# Shaping a minibinder against a phage tail terminator

How does a small helical protein grip a surface where oily side chains, exposed backbone and charges lie close together? It has to cover the hydrophobic parts while replacing the water it strips from the polar ones. That is the problem on this tail terminator from an unclassified Caudoviricetes phage, and the starting point is a 66-residue minibinder with three helices.

Target: MSLRSDLAATLKTELGSGFAVLSSKRAIDNTSIPVVMVHRKTVTPGPERKRLSTDVEVLVLVAETYGDGAEDKADEALDDVLRVLERIEDPIVWSRAERDNFEGGFVGYAVTLEATTDNYLLPGRE

Starting binder: SAEEEEEEEEVIDLLEYLRRLADRSGSEKIKRLIQTLERLMAENPGNLSRAYSEFWDVLRRRRRRQ

Here is the predicted structure of the unmutated complex.
């Protein structure tokens, strides 16, 4: 079970049917709602040897084909995502959300966060 | 790795999503993004995790900042 999968599953559960959270487990049928994507960027040793610090980027995107209000929808979507991230206390700390325009005509935010997890590189029992 | 396997499945899901969006909207921007993703997948046969990482840079427009 991976950090990305756990985070994506939590986001999917908490955000509900108003969001299309990309994950390896489900096709996305609705193309007119915000899209959330999660990408692991950098892993470093944590302050404790049993922990890892992972830099994660979460994209919160609205396609311009949503029409008028896509930017407002992106702002609302960001707030919903950030509320979920705030409820995930110990392993997840977000530091900034940067507004951007993405390829393909998506508008939205790149959210930078740091997740602290058990060091899965250590032998669990092996 | 589990991360690489998840990324490989996710890139397929992403491609399907983009195709549906292009079909529904007729967006030329999305069609071009699909072509980019397909090209990256073809350039990295058997390594969709790498294609996904390169595509992420395209989506973020990192390649245009060079």
């Amino acid at each position: 079970m991976s950090l990305r999968s756990d985070l994506a599953a939590t986001l999917k559960t908490e955000l509900g049917s108003g969001f299309a959270v990309l994950s390896s487990k489900r096709a996305i049928d609705n193309t007119s709602i915000p899209v959330v994507m999660v990408h692991r960027k950098t892993v470093t040793p944590g302050p404790e040897r049993k922990r890892l610090s992972t830099d994660v980027e979460v994209l919160v995107l609205v396609a311009e084909t949503y029409g008028d209000g896509a930017e407002d929808k992106a702002d609302e979507a960001l707030d919903d995502v950030l509320r979920v991230l705030e409820r995930i206390e110990d392993p997840i700390v977000w530091s900034r959300a940067e507004r951007d325009n993405f390829e393909g005509g998506f508008v939205g935010y790149a959210v930078t966060l740091e997740a602290t997890t058990d060091n899965y590189l250590l032998p669990g029992r092996e | 790795s589990a991360e690489e396997e998840e990324e490989e499945e996710e890139v397929i899901d992403l491609l399907e999503y983009l195709r549906r969006l292009a079909d529904r909207s007729g967006s030329e921007k999305i069609k071009r993004l699909i072509q980019t993703l397909e090209r990256l997948m073809a350039e990295n046969p058997g390594n969709l995790s790498r294609a996904y990482s390169e595509f992420w840079d395209v989506l973020r427009r990192r390649r245009r900042r060079q």

All structures and outcomes here come from computer prediction, and none has been tested in the lab. Each variant is compared with the reference, the best design up to that point. Substitutions are always in the binder, and residues of the other chain are labelled "target".

1. R20→Y + R64→K is predicted to diminish binding. In the first helix, R20 forms a salt bridge with target D29 and a hydrogen bond to the backbone of target I28. Tyrosine lies along the same loop and finds the backbone of target D29, but it cannot pair with the charge, a plausible cost. Position 64 has no steady contact either way. The starting design remains the reference.

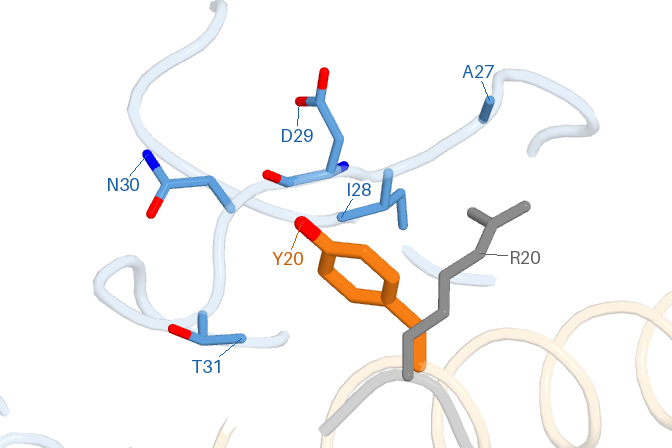
R20→Y beside target I28, D29, N30 and T31, with the old side chain gray, the new one orange and target residues blue. These views use one predicted model apiece and draw its polar contacts as dashes; a bond that most other predictions lack is treated as absent in the text.

2. With Y17→T + W56→F, predicted binding diminishes. Y17 covers target I28, T31 and V35, whereas the small threonine touches only target L22. In the third helix, phenylalanine lacks tryptophan's reach to target M37 and V38, and has no ring NH to bond with target E57. Either loss could explain the result, and neither substitution is kept.

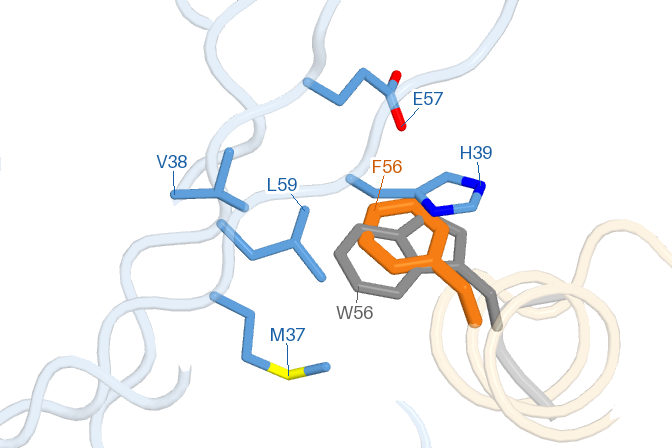
W56→F with target M37, V38, H39, E57 and L59.

3. R20→H + R60→Y also diminishes binding in the prediction. H20 gives up the salt bridge to target D29. Y60 hydrogen-bonds to target E57 and reaches target A110, but loses arginine's salt bridges to target E57 and D100. The added ring contact seems a poor trade for charge pairing, so the reference stands.

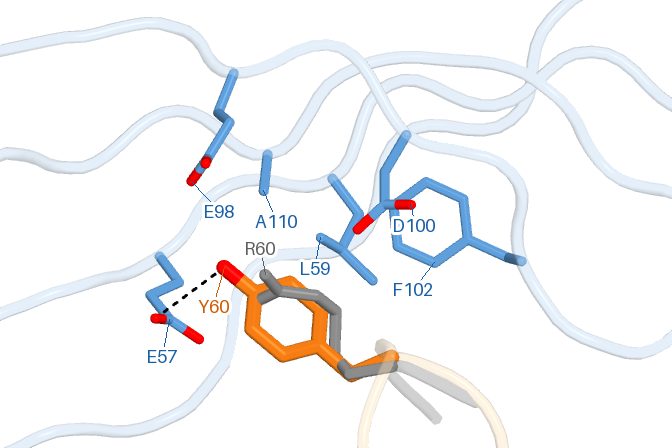
R60→Y among target E57, L59, D100, F102 and A110.

4. S25→T + R60→K is predicted to boost binding and becomes the reference. T25 meets target T65 as serine did, now with an extra methyl group. K60 keeps the salt bridge to target E57, though it loses target D100 and sits near the like charge of target K41. Binder R24 also settles more closely against target T31. That may help, but the contacts do not clearly explain the gain.

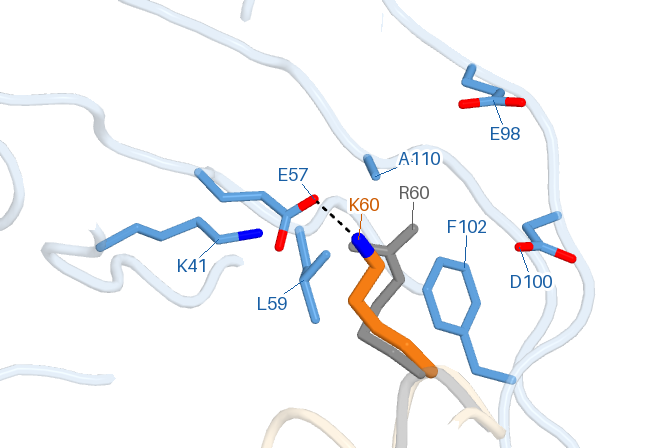
R60→K near target K41, E57, D100 and F102.

5. E10→Y + R24→N leaves predicted binding about the same. Tyrosine trades the salt bridge with target R4 for packing and a hydrogen bond to the backbone of target L22, while binder E7 takes up the charge pairing. N24 still bonds to target T31 but loses touch with target S32. Gains and losses may cancel, and the reference is unchanged.

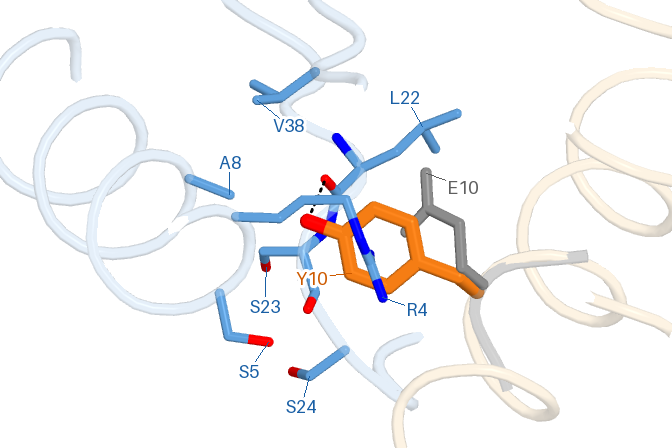
E10→Y beside target R4, L22 and S23.

6. E10→D + L14→F makes little difference to predicted binding. Aspartate preserves the salt bridge to target R4 and adds hydrogen bonds to target S23. Phenylalanine rests against target L22 and M37 just as leucine does, suggesting room for a ring but no evident reward. The pair is not carried forward.

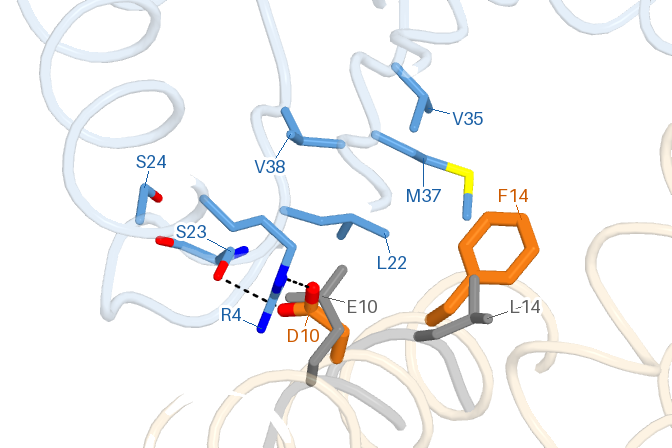
E10→D and L14→F with target R4, L22, S23 and M37.

7. For E6→D + R65→L, the prediction is a boost in binding. The shorter D6 keeps a hydrogen bond to target S2, trades the one to target S5 for a backbone bond with target R4, and pairs with target K25. In the binder's tail, L65 grazes target E103, where arginine had no steady contact. Either substitution could be responsible, and both enter the reference.

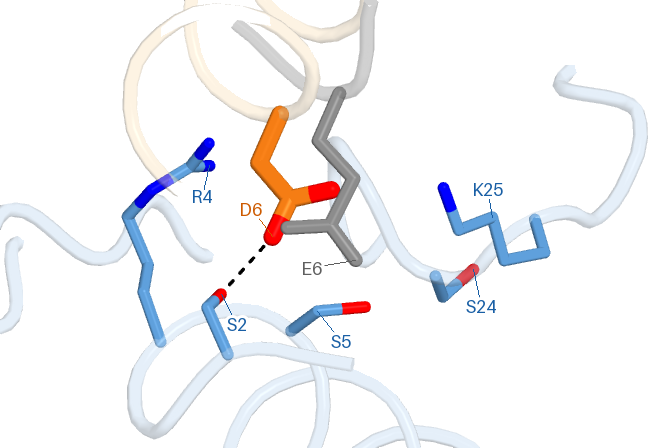
E6→D near target S2, R4, S5 and K25.

8. D6→E + K60→R, which restores two original residues, has no clear effect on predicted binding. E6 retains only the bond to target S2, while R60 regains target L59 and D100. Unless these changes offset each other, the earlier gains may owe more to T25 and L65, which are still present. The reference keeps D6 and K60.

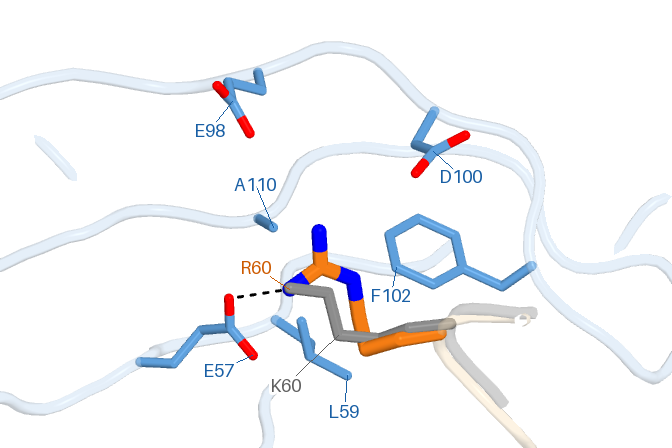
K60→R with target E57, L59, D100 and F102.

9. E10→A + L33→I is predicted to boost binding. Alanine gives up the salt bridge to target R4 and holds target S23 through a backbone hydrogen bond, while D6 now pairs with target R4. An acid at position 10 therefore looks dispensable. In the second helix, branched I33 touches target G104 as well as E103, perhaps fitting that loop better. Credit cannot be divided, and this variant becomes the reference.

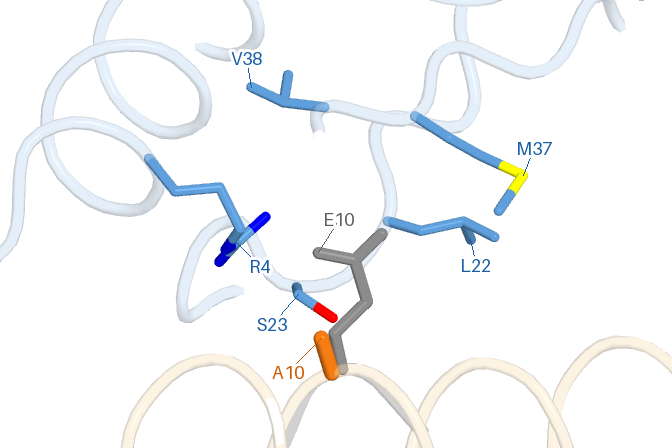
E10→A facing target R4, L22 and S23.

10. Predicted binding diminishes with Y17→H + L21→S. Histidine keeps much of tyrosine's footprint but no longer reaches target I28. Serine stays beside target T31 and loses leucine's contact with target F106. Smaller, more polar residues probably cover these hydrophobic groups less well, and the reference is retained.

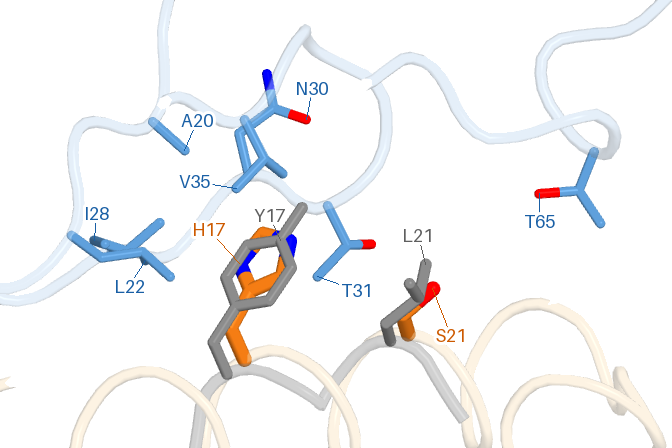
Y17→H and L21→S with target L22, I28, T31 and V35.

11. K29→L + I30→T is predicted to diminish binding sharply. Leucine lies against target G104 and G105 but cannot replace lysine's salt bridge to target E64. T30 hydrogen-bonds to the backbone of target G104, yet loses contact with target F106. The new bond seems to fall well short of replacing a charge pair and a hydrophobic contact, and both substitutions are dropped.

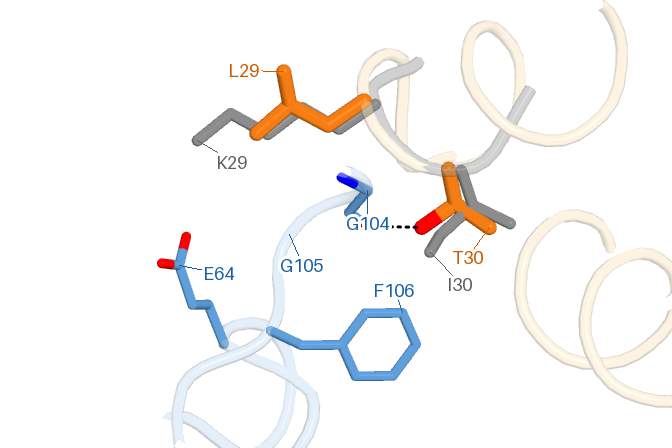
K29→L and I30→T against target E64, G104, G105 and F106.

12. D6→E + K60→E greatly diminishes predicted binding. E6 loses its hold on target S2 and R4, while E60 turns the salt bridge with target E57 into a meeting of like charges. Since glutamate at position 6 is tolerated in variant 8, albeit in a different background, the charge reversal is the likelier cause. The reference stays.

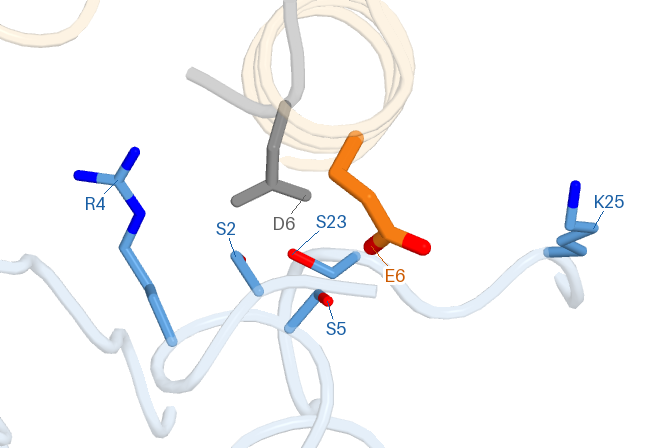
D6→E beside target S2, R4 and S5.

13. The pair R24→E + W56→H is expected to diminish binding and is set aside. E24 keeps a hydrogen bond to target T31 but loses its backbone and target S32. H56 still bonds to target E57, yet misses target M37 and V38, as phenylalanine does. This hints that tryptophan's breadth matters beyond its hydrogen bond.

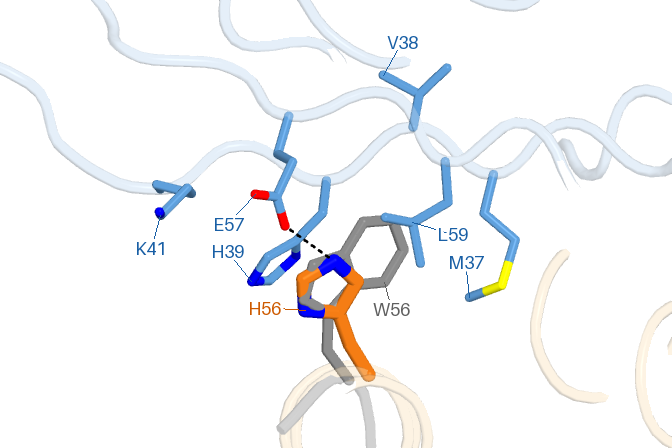
W56→H with target M37, V38, H39, E57 and L59.

14. Under R24→E + R61→G, modelled binding diminishes. E24 again has a smaller footprint than arginine, and nearby R20 loses its salt bridge to target D29. Glycine, just past the third helix, removes the salt bridge to target E103 and the contact with target N101. Weaker charge pairing at both spots may be the cause, and neither substitution is adopted.

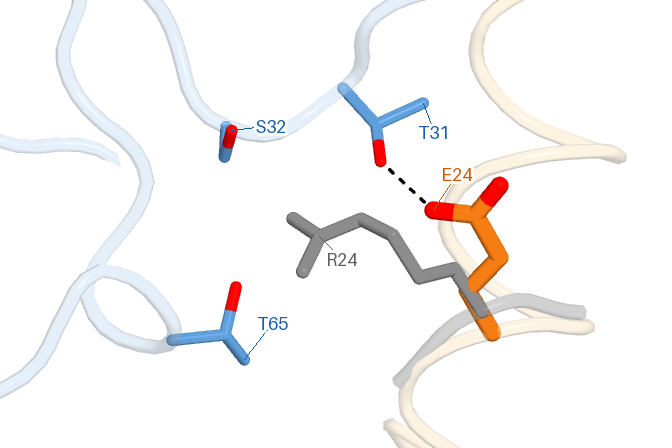
R24→E near target T31, S32 and T65.

15. I30→N + V58→N is predicted to diminish binding severely, so the reference holds. No reliable bound arrangement emerges, which leaves the new contacts unknown. In the reference, I30 sits against target G104 and F106, while V58 only brushes target E103. A polar residue at position 30 may spoil that patch, as suspected in variant 11, or the asparagines may unsettle the binder's own helices.

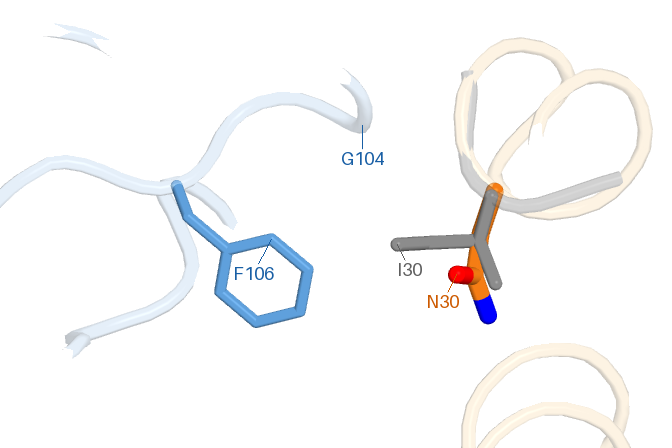
I30→N laid onto the reference's pose, beside target G104 and F106.

16. W56→Y + R61→G diminishes binding in the model and is not kept. Tyrosine preserves the hydrogen bond to target E57 but, like the other single rings, leaves target M37 and V38 uncovered. G61 again forfeits the salt bridge to target E103. Both losses echo earlier variants, though neither is tested alone.

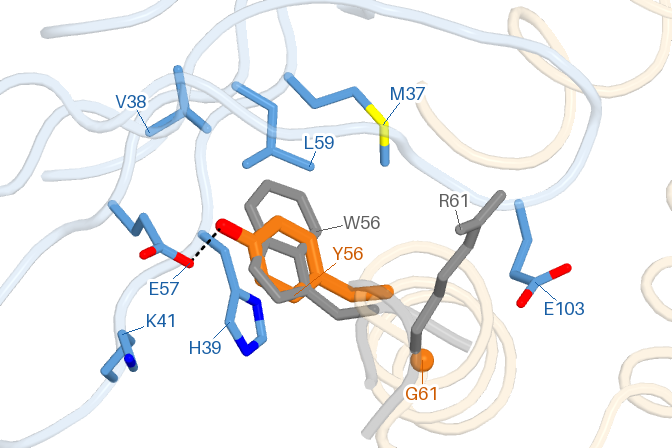
W56→Y and R61→G with target M37, V38, H39, E57 and E103.

17. T25→R + I33→M brings a steep drop in predicted binding. R25 adds a hydrogen bond to the backbone of target T65, and M33 touches target E103 and G104 as isoleucine does. Neighboring R24, however, loses much of its grip on target T31 and S32. The longer side chains may disturb the fit, but the contacts hardly explain so large a fall. The reference is unchanged.

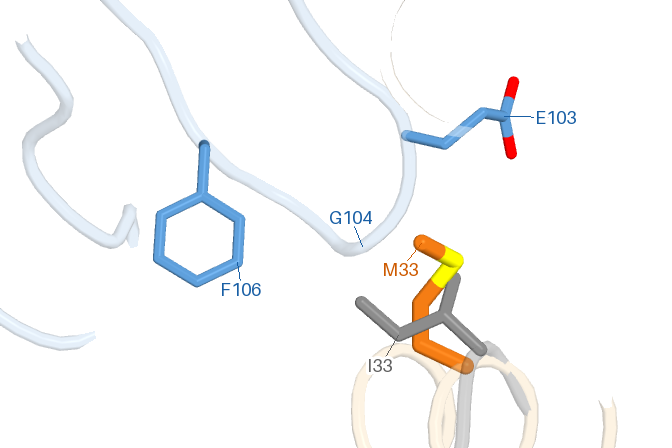
I33→M beside target E103, G104 and F106.

The best design overall is variant 9, carrying E6→D + E10→A + S25→T + L33→I + R60→K + R65→L. It is predicted to bind far better than the start, and its modelled interface is confident.

Final binder: SAEEEDEEEAVIDLLEYLRRLADRTGSEKIKRIIQTLERLMAENPGNLSRAYSEFWDVLKRRRRLQ

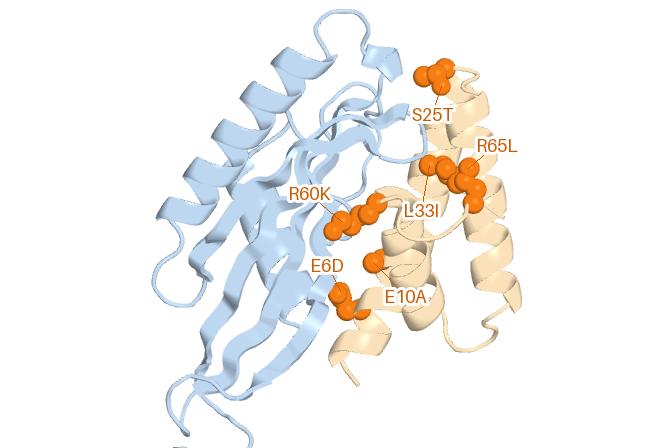
The final complex, with the target pale blue, the binder pale orange and side chains that differ from the start as orange spheres.

What does this target want? Because substitutions come in pairs, each preference is an inference, but the predictions favor substantial hydrophobic side chains at the center. Binder W56 spans target M37 to H39 and bonds to target E57, Y17 covers target I28 and V35, and L21 and I30 meet target F106. Compact T25 and I33 appear to suit target T65 and the loop at target G104.

Around that center, the predictions favor positive charges facing the target's acids: R20 for target D29, K29 for target E64, lysine or arginine at position 60 for target E57, and R61 for target E103. R24 hydrogen-bonds to target T31, while positions 6, 10 and 14 look more forgiving. The changes to avoid, on this computed evidence, are smaller side chains at 17, 21 and 56, polar residues at 30, lost salt bridges to those acids, an acid at 24 or 60, and long side chains at 25 and 33 together.